Q: Which chemical problem does this site pose? The target is Host attachment protein, from Parcubacteria group, and its surface here mixes two characters. Arg83, Arg86, Lys87, Lys90 and Arg120 crowd it with positive charge, while Ile91, Leu93, Val94 and Met97 offer greasy patches in between. A binder has to satisfy both. Here are the two chains.
Target: MKISKNLPQFNEEKVLLVVTGRQEADFFRAGDGEIEKIAGFKIEKPLHDDRKGRVTRRGHGQIFASGAAYEEHKEKIMQDFRREFRKTLKIVLVDFMPDKLYVYAPPYLTNEVTALFSKRAALTIKKIVKGNFYGRHPFEILEKIRVQK
Starting binder: QKLTREELIREHIEELAEEYPDAEGFREELEEIFEALGMSPEQQAQYEDLVARKEEEIRRRAEERQ

Predicted complex (target, then binder):
């Protein structure tokens, strides 16, 4: 799509924007006044591991659905996220090596996400934007890195 | 650093080999990457010597772990 004229145009630049949520990511290419999504993934989990609200019950001594089961489920989601993220990044970077890379991640994930980049790719990171911007319109994403910042 | 497409693919194979504890998992993931990149069997064959060498390195590391 064409970038709105009041947003960064990245003329003569190759820009990659990586936008992560809690278990999802989108990868955008930008340059020469255009931005488009080029890759993405979402981590889906089995429904029987998906608990609605808290299943911990103090009054009944229920502990098997406690923090231990929750932490194991959370760790599996994170393992799957790391695997998919590394794979997707390798695919993206074969045909597109950016001059600049922008990372958007929730505060609790920024260190984890940053560590998933290769040393070569990490050297191109221009800015890490803290927040969950997954699913936001590309222009909202670009607004966060506007020159005046 | 202006790497050719071929040099980038070789670098990715090496990085992937470091990320996987077993040769079967490494091979399966690599094949998904090759398919996503639209590589023909002939194009994939260019990397087979490197892939086989990395599989052996992975197996050796796995044997050392007990």
């Amino acid at each position: 799509m064409k970038i709105s004229k009041n947003l960064p145009q990245f003329n003569e630049e190759k820009v990659l924007l990586v936008v992560t949520g809690r278990q999802e990511a989108d990868f955008f290419r930008a340059g020469d006044g255009e931005i488009e999504k080029i890759a993405g993934f979402k981590i889906e989990k089995p429904l029987h591991d998906d608990r609605k609200g808290r299943v911990t019950r103090r009054g009944h001594g229920q502990i098997f659905a406690s923090g231990a089961a929750y932490e194991e489920h959370k760790e599996k989601i994170m393992q799957d996220f790391r695997r998919e993220f590394r794979k997707t990044l390798k695919i993206v970077l074969v045909d597109f090596m950016p001059d600049k890379l922008y990372v958007y991640a929730p505060p609790y994930l920024t260190n984890e996400v940053t560590a998933l980049f290769s040393k070569r790719a990490a050297l191109t990171i221009k800015k890490i934007v803290k927040g969950n911007f997954y699913g936001r319109h590309p222009f909202e994403i670009l607004e966060k890195i506007r020159v005046q910042k | 650093q202006k790497l050719t497409r071929e040099e980038l693919i070789r670098e990715h194979i090496e990085e992937l080999a470091e990320e996987y504890p077993d040769a079967e998992g490494f091979r399966e993931e690599l094949e998904e990457i090759f398919e996503a990149l639209g590589m023909s069997p002939e194009q994939q064959a260019q990397y087979e010597d490197l892939v086989a060498r990395k599989e052996e390195e992975i197996r050796r590391r796995a044997e050392e772990r007990q």
How does that binder go about it?

A: With two helices, as modelled. On helix 1, the binder's Leu8 and Ile9 pack on the target's Val94, Leu16 packs on Lys90, and His12 hydrogen-bonds to the backbone of Lys90. Glu11 pairs with Arg120, Glu19 with Lys90, and Arg5 with the target's one acid here, Asp95. On helix 2, Glu29 and Glu32 pair with Lys87, while Ile33, Ala36 and Leu37 cover Ile91. Every structure and every effect on binding discussed here is a computer prediction, not a measurement, so whether any of these designs really binds is unknown.

Q: The first round makes three replacements together: Q1D in the leading loop, and L16E and E19L on helix 1. How is the predicted favourability of binding affected?

A: It goes down, by prediction, and the template stays as it was. Leu16 had packed on Lys90, and Glu19 had packed on Arg86 and paired with Lys90; Gln1 made only slight contact with Arg120. The model finds no dependable placement for the variant, so there are no new contacts to read. Swapping a greasy residue and an acid may disturb both kinds of contact, but the three changes can't be separated.

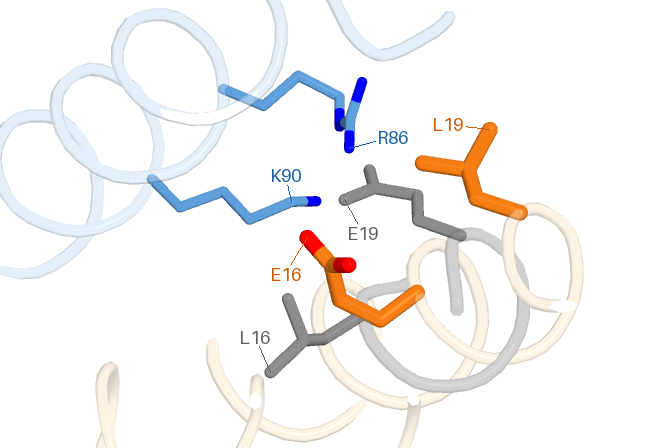
L16E and E19L on the binder, with the target's Arg86 and Lys90; the old side chains are gray, the new ones orange and the target's residues blue. Dashes in these pictures mark polar contacts in a single prediction; a bond that most other predictions lack is treated as absent in the text.

Q: Next, L8A on helix 1, alone. If it were made, would predicted binding suffer?

A: Yes, it is expected to suffer, and the template is kept. Leu8 packs on the target's Val94. Alanine keeps the greasy character but loses most of the bulk, so it probably leaves that contact underfilled. The variant's pose is too uncertain to show what replaces it.

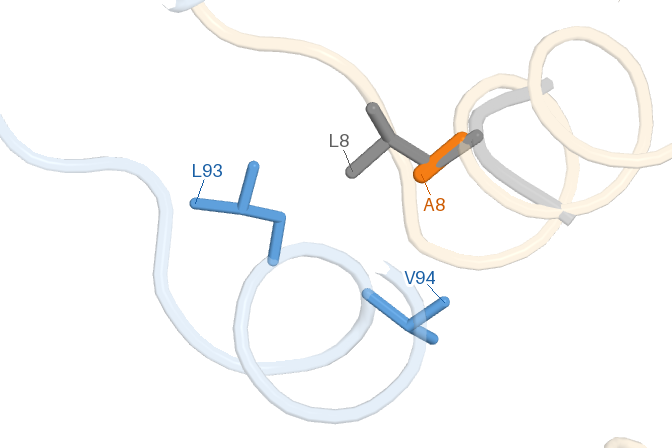
L8A, beside the target's Leu93 and Val94.

Q: Thinking about L8Y at that same position, going larger. Worth it?

A: Probably not; binding is predicted to fall, so Leu8 remains. Tyrosine brings a big ring with a polar hydroxyl where leucine had packed on Val94, and it may be too bulky for the space. That is only an inference, since this variant isn't placed with confidence either.

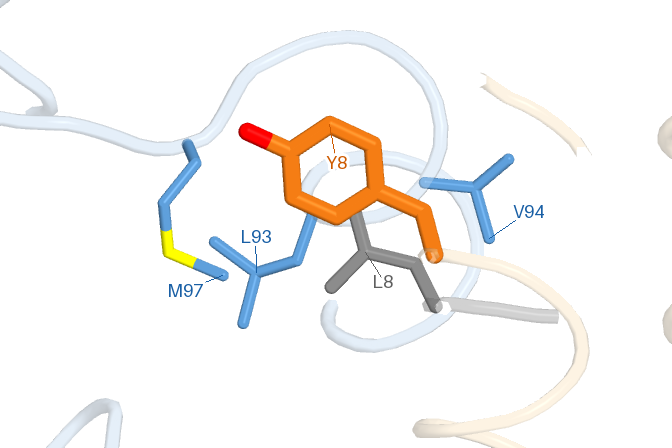
L8Y, beside the target's Leu93, Val94 and Met97.

Q: P41E comes next, at the start of the binder's third helix. How does it affect the predicted favourability of binding?

A: It is essentially unaffected in the prediction, and the template keeps Pro41. Neither the proline nor the glutamate makes a steady contact with the target, so even a new negative charge has little to act on from there.

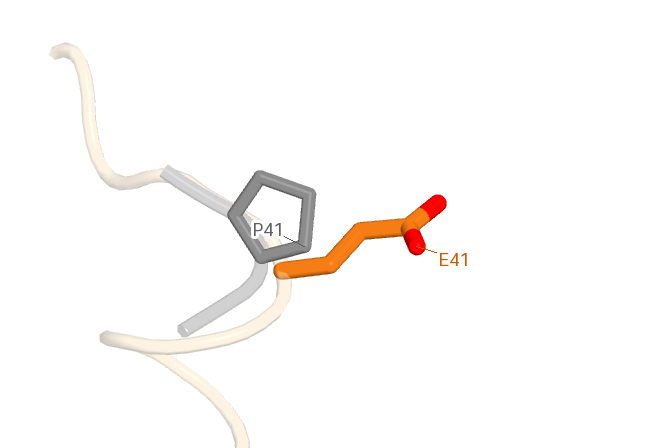
P41E, with no target residue close enough to be drawn.

Q: Now I33V on helix 2, which trims a single carbon. Would predicted binding suffer?

A: Yes, a loss is predicted, and Ile33 stays in the template. It packs on the target's Lys87 and Ile91. Valine is just as greasy but slightly smaller, so it probably covers them less fully. The model gives no reliable pose in which to check this.

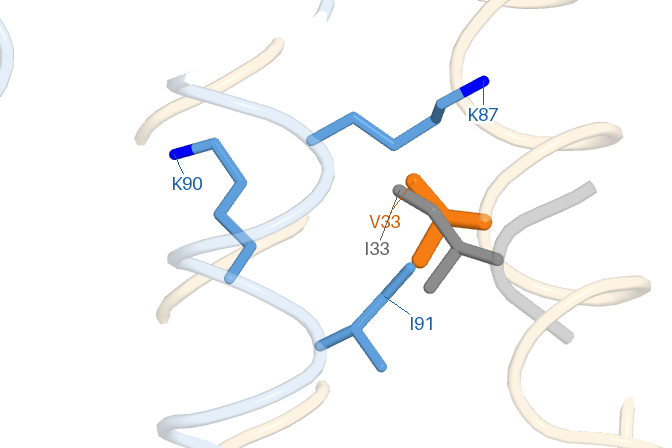
I33V, with the target's Lys87, Lys90 and Ile91.

Q: And S40T, in the loop after helix 2. Worth it?

A: Not for binding; no real change is expected, and the template is unaltered. Ser40 has no steady contact with the target, and neither does the threonine. The two are also chemically close.

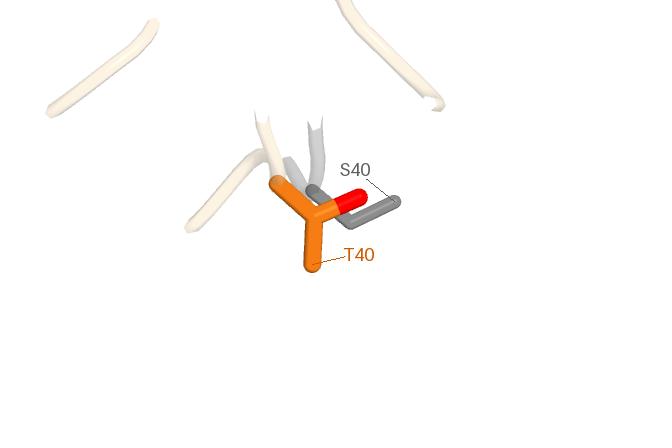
S40T, with no target residue close enough to be drawn.

Q: The next round combines L8I and H12R on helix 1 with L37W on helix 2. What happens to the predicted favourability of binding?

A: It goes down, according to the model, and none of the three is carried forward. In the template, Leu8 packs on Val94, His12 packs on Lys90 and hydrogen-bonds to its backbone, and Leu37 packs on Ile91 and Val94. One plausible problem is Arg12, which puts a positive charge near Lys90. With all three changed and no trustworthy pose, though, the blame can't be assigned.

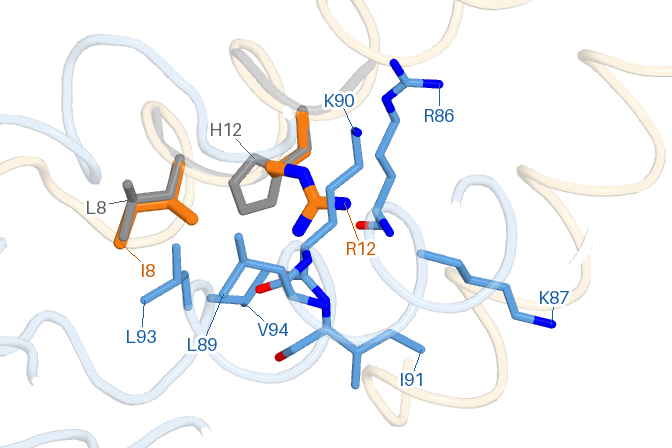
L8I and H12R, laid onto the earlier design's pose, near the target's Lys90, Ile91 and Val94.

Q: Then E19W, on helix 1. If it were made, would predicted binding suffer?

A: Yes, it is predicted to weaken, and Glu19 stays. The glutamate packs on Arg86 and pairs with Lys90. Tryptophan offers a large surface but no negative charge, so that pairing cannot survive. Where the ring would settle is unclear from the model.

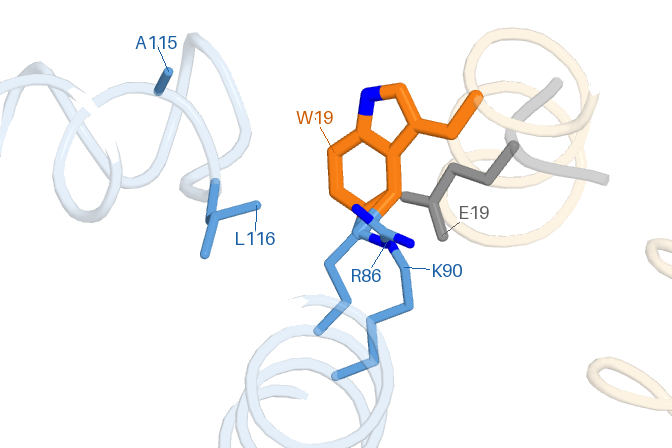
E19W, with the target's Arg86, Lys90, Ala115 and Leu116.

Q: Another set of three: Q1H in the leading loop, with H12M and E15D on helix 1. Worth it?

A: Probably, yes. A large gain in binding is predicted, and all three replacements enter the template. Met12 still packs on Lys90, though the hydrogen bond His12 made to that residue's backbone is gone. Asp15, like Glu15 before it, only grazes Lys90 and Ser118, and His1 has no steady contact. These contacts don't account for so large a gain, and this round alone can't say which replacement matters.

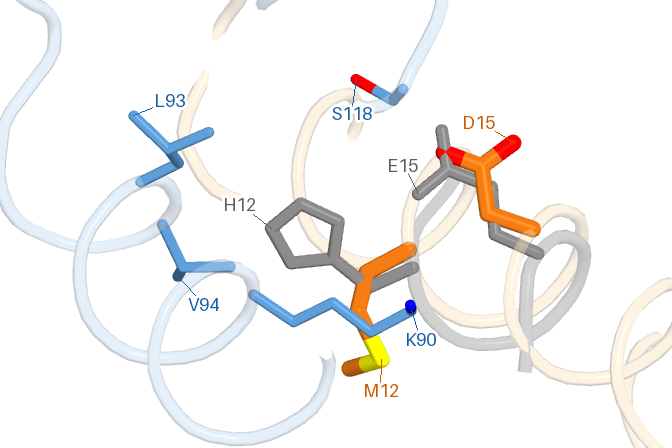
H12M and E15D, with the target's Lys90, Leu93, Val94 and Ser118.

Q: On that new template, E19R reverses the charge at 19. How is the predicted favourability of binding affected?

A: It goes down, and by a lot in the prediction, so the template is unchanged. Glu19 now pairs with both Arg86 and Lys90. An arginine there would face two positive residues, so repulsion probably replaces attraction. No confident arrangement emerges for the variant.

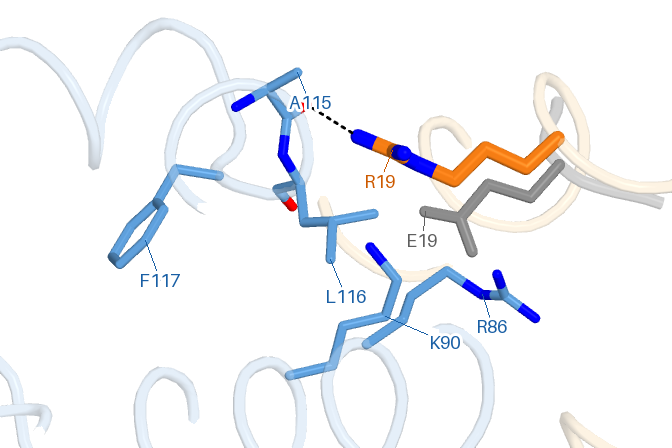
E19R, with the target's Arg86, Lys90, Leu116 and Phe117.

Q: Back to position 8 with L8E, a charged residue in place of a greasy one. Would predicted binding suffer?

A: No, it is predicted to hold about steady, and the template keeps Leu8. There, the leucine packs on Met97. Glu8 instead packs on Val94 and pairs with Arg120. Met12 also gains contact with Val94, while Arg5 loses its own. The new charge pairing may offset the greasy contact given up.

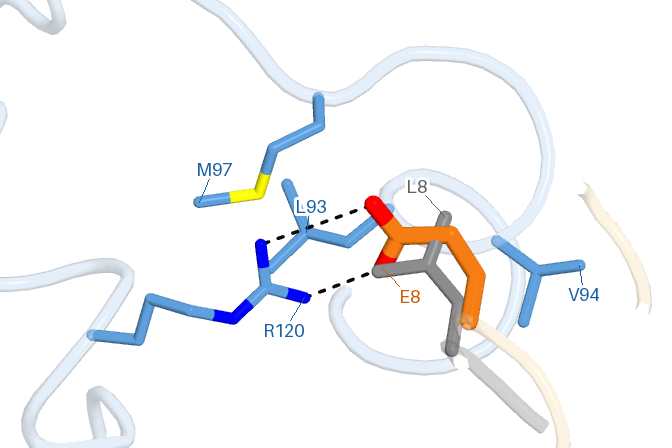
L8E, with the target's Leu93, Val94, Met97 and Arg120.

Q: E11N, on helix 1, removes a negative charge that sits against Arg120. Worth it?

A: Probably, yes. A gain in binding is predicted, and Asn11 joins the template. Glu11 had packed on Arg120 and paired with it; Asn11 only packs. Yet Glu14 now pairs with Arg120, Asp15 hydrogen-bonds to Ser118, and Met12 reaches Val94, while Leu3 and Arg5 lose packing. Perhaps the neutral asparagine leaves Arg120 free for Glu14.

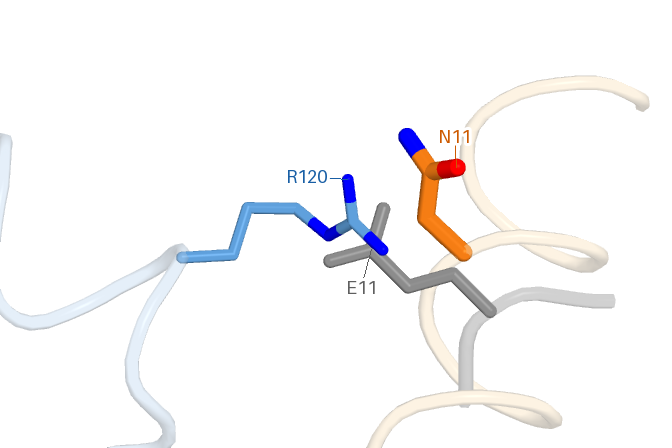
E11N, beside the target's Arg120.

Q: Three at once again: N11L and E19D on helix 1, and E35K on helix 2. What happens to the predicted favourability of binding?

A: It goes down in the prediction, and the template stands. Leu11 still packs on Arg120, and Asp19 still pairs with Lys90 and even packs on Arg86. Position 35 has no steady contact before or after. The contacts don't explain the loss, and no single replacement can be blamed.

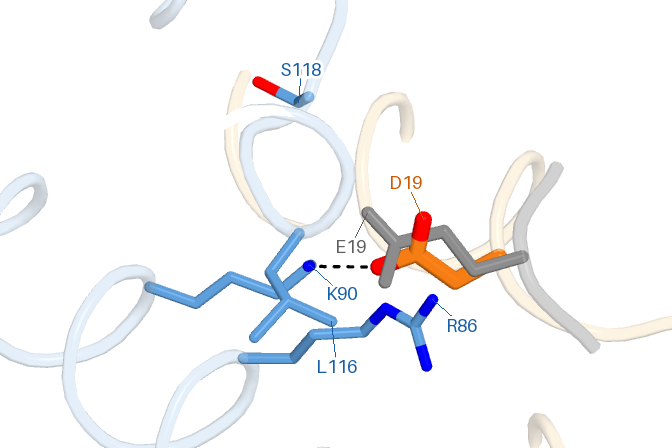
E19D, with the target's Arg86, Lys90, Leu116 and Ser118.

Q: I9Y, on helix 1, faces Val94. Would predicted binding suffer?

A: Yes, heavily, by prediction, so Ile9 is retained. Both the isoleucine and the tyrosine pack on Val94, so the list of contacts doesn't show the cost. The larger, partly polar side chain may simply fit less well.

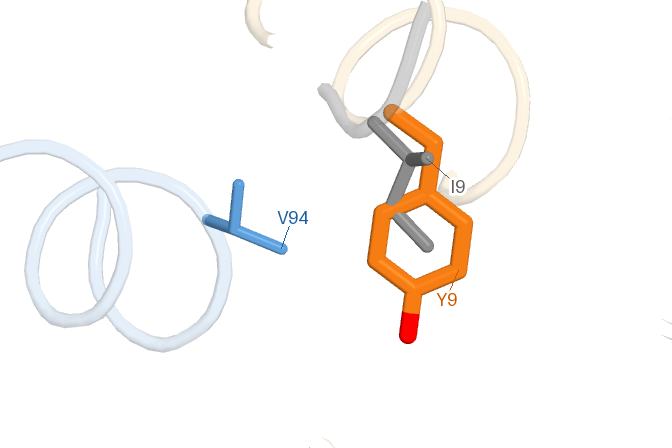
I9Y, beside the target's Val94.

Q: E19I puts a greasy, branched residue at 19, by itself. Worth it?

A: Probably not; binding is predicted to fall sharply, and the template keeps Glu19. Its salt bridge with Lys90 has no substitute in an uncharged isoleucine, which is the likeliest reason. The variant's own pose is not dependable.

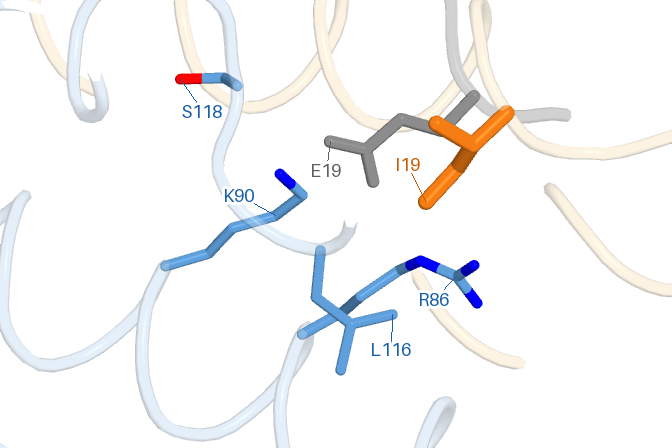
E19I, with the target's Arg86, Lys90, Leu116 and Ser118.

Q: D15E restores the longer acid at 15. How is the predicted favourability of binding affected?

A: It goes down, the model suggests, and Asp15 remains. Either acid hydrogen-bonds to Ser118 and pairs with Arg120, but Glu15 no longer packs on Arg120, and Glu14 loses its own salt bridge there. The charge is the same, so the extra length is the likely drawback.

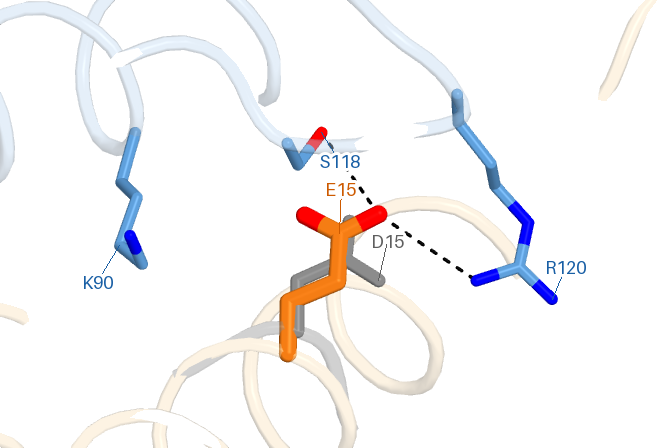
D15E, with the target's Lys90, Ser118 and Arg120.

Q: And E29I, on helix 2, trades an acid for a greasy residue beside Lys87. Would predicted binding suffer?

A: No, binding is predicted to improve, and Ile29 enters the template. Glu29 packed on Lys87 without a salt bridge in that template. Ile29 packs on both Lys87 and Arg83, probably against the greasy stretches of those long side chains.

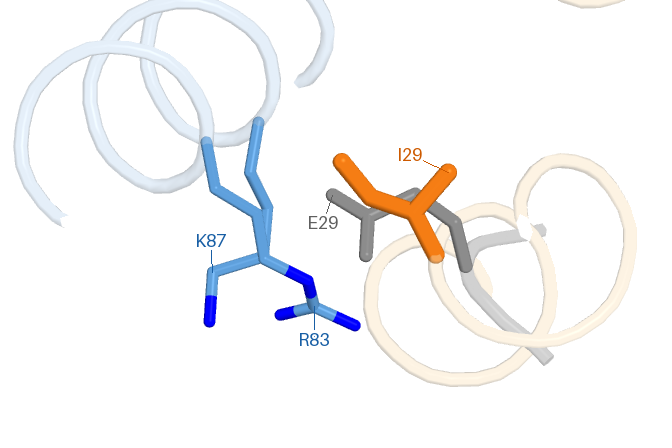
E29I, with the target's Arg83 and Lys87.

Q: Which design stands at the end, then?

A: The last template, carrying Q1H, E11N, H12M, E15D and E29I. It is predicted to bind far better than the starting binder, with a confidently modelled interface.
Final binder: HKLTREELIRNMIEDLAEEYPDAEGFREILEEIFEALGMSPEQQAQYEDLVARKEEEIRRRAEERQ

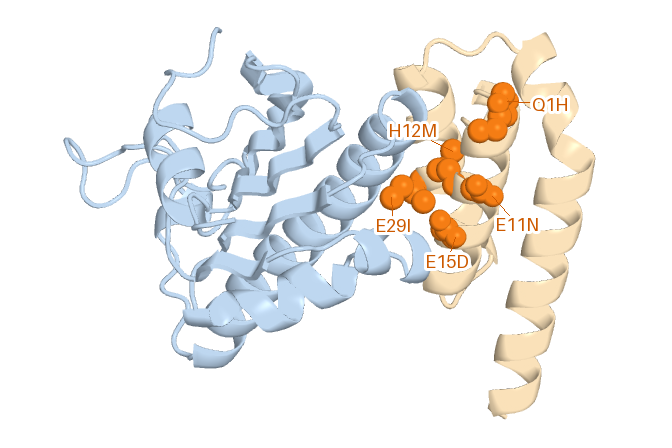
The whole final complex, target in pale blue and binder in pale orange, with the side chains that differ from the start as orange spheres.

Q: What does this target want from a binder?

A: The predictions favor acids placed selectively among its positive residues. Position 19 wants glutamate: arginine, tryptophan and isoleucine each lose there, and leucine and aspartate lose in combinations. Position 15 favors the shorter aspartate. Position 11 does better with neutral asparagine than glutamate, so more negative charge isn't always better.

Around Val94 and Ile91, the predictions favor greasy side chains of the right size. Keep isoleucine at 9 and 33. At 8, leucine serves well and glutamate about equally, but alanine and tyrosine do not. At 29, isoleucine beats glutamate. Methionine at 12 looks promising, though it was only tried alongside other changes. Leu16 and Leu37 also carry contacts, but were altered only in losing combinations.

Avoid positive charge facing Arg86 and Lys90, and expect little from positions 40 and 41, which don't touch the target. One loose end is the binder's Lys2, which sits close to the target's Lys14, like charge near like; no round tests a replacement there.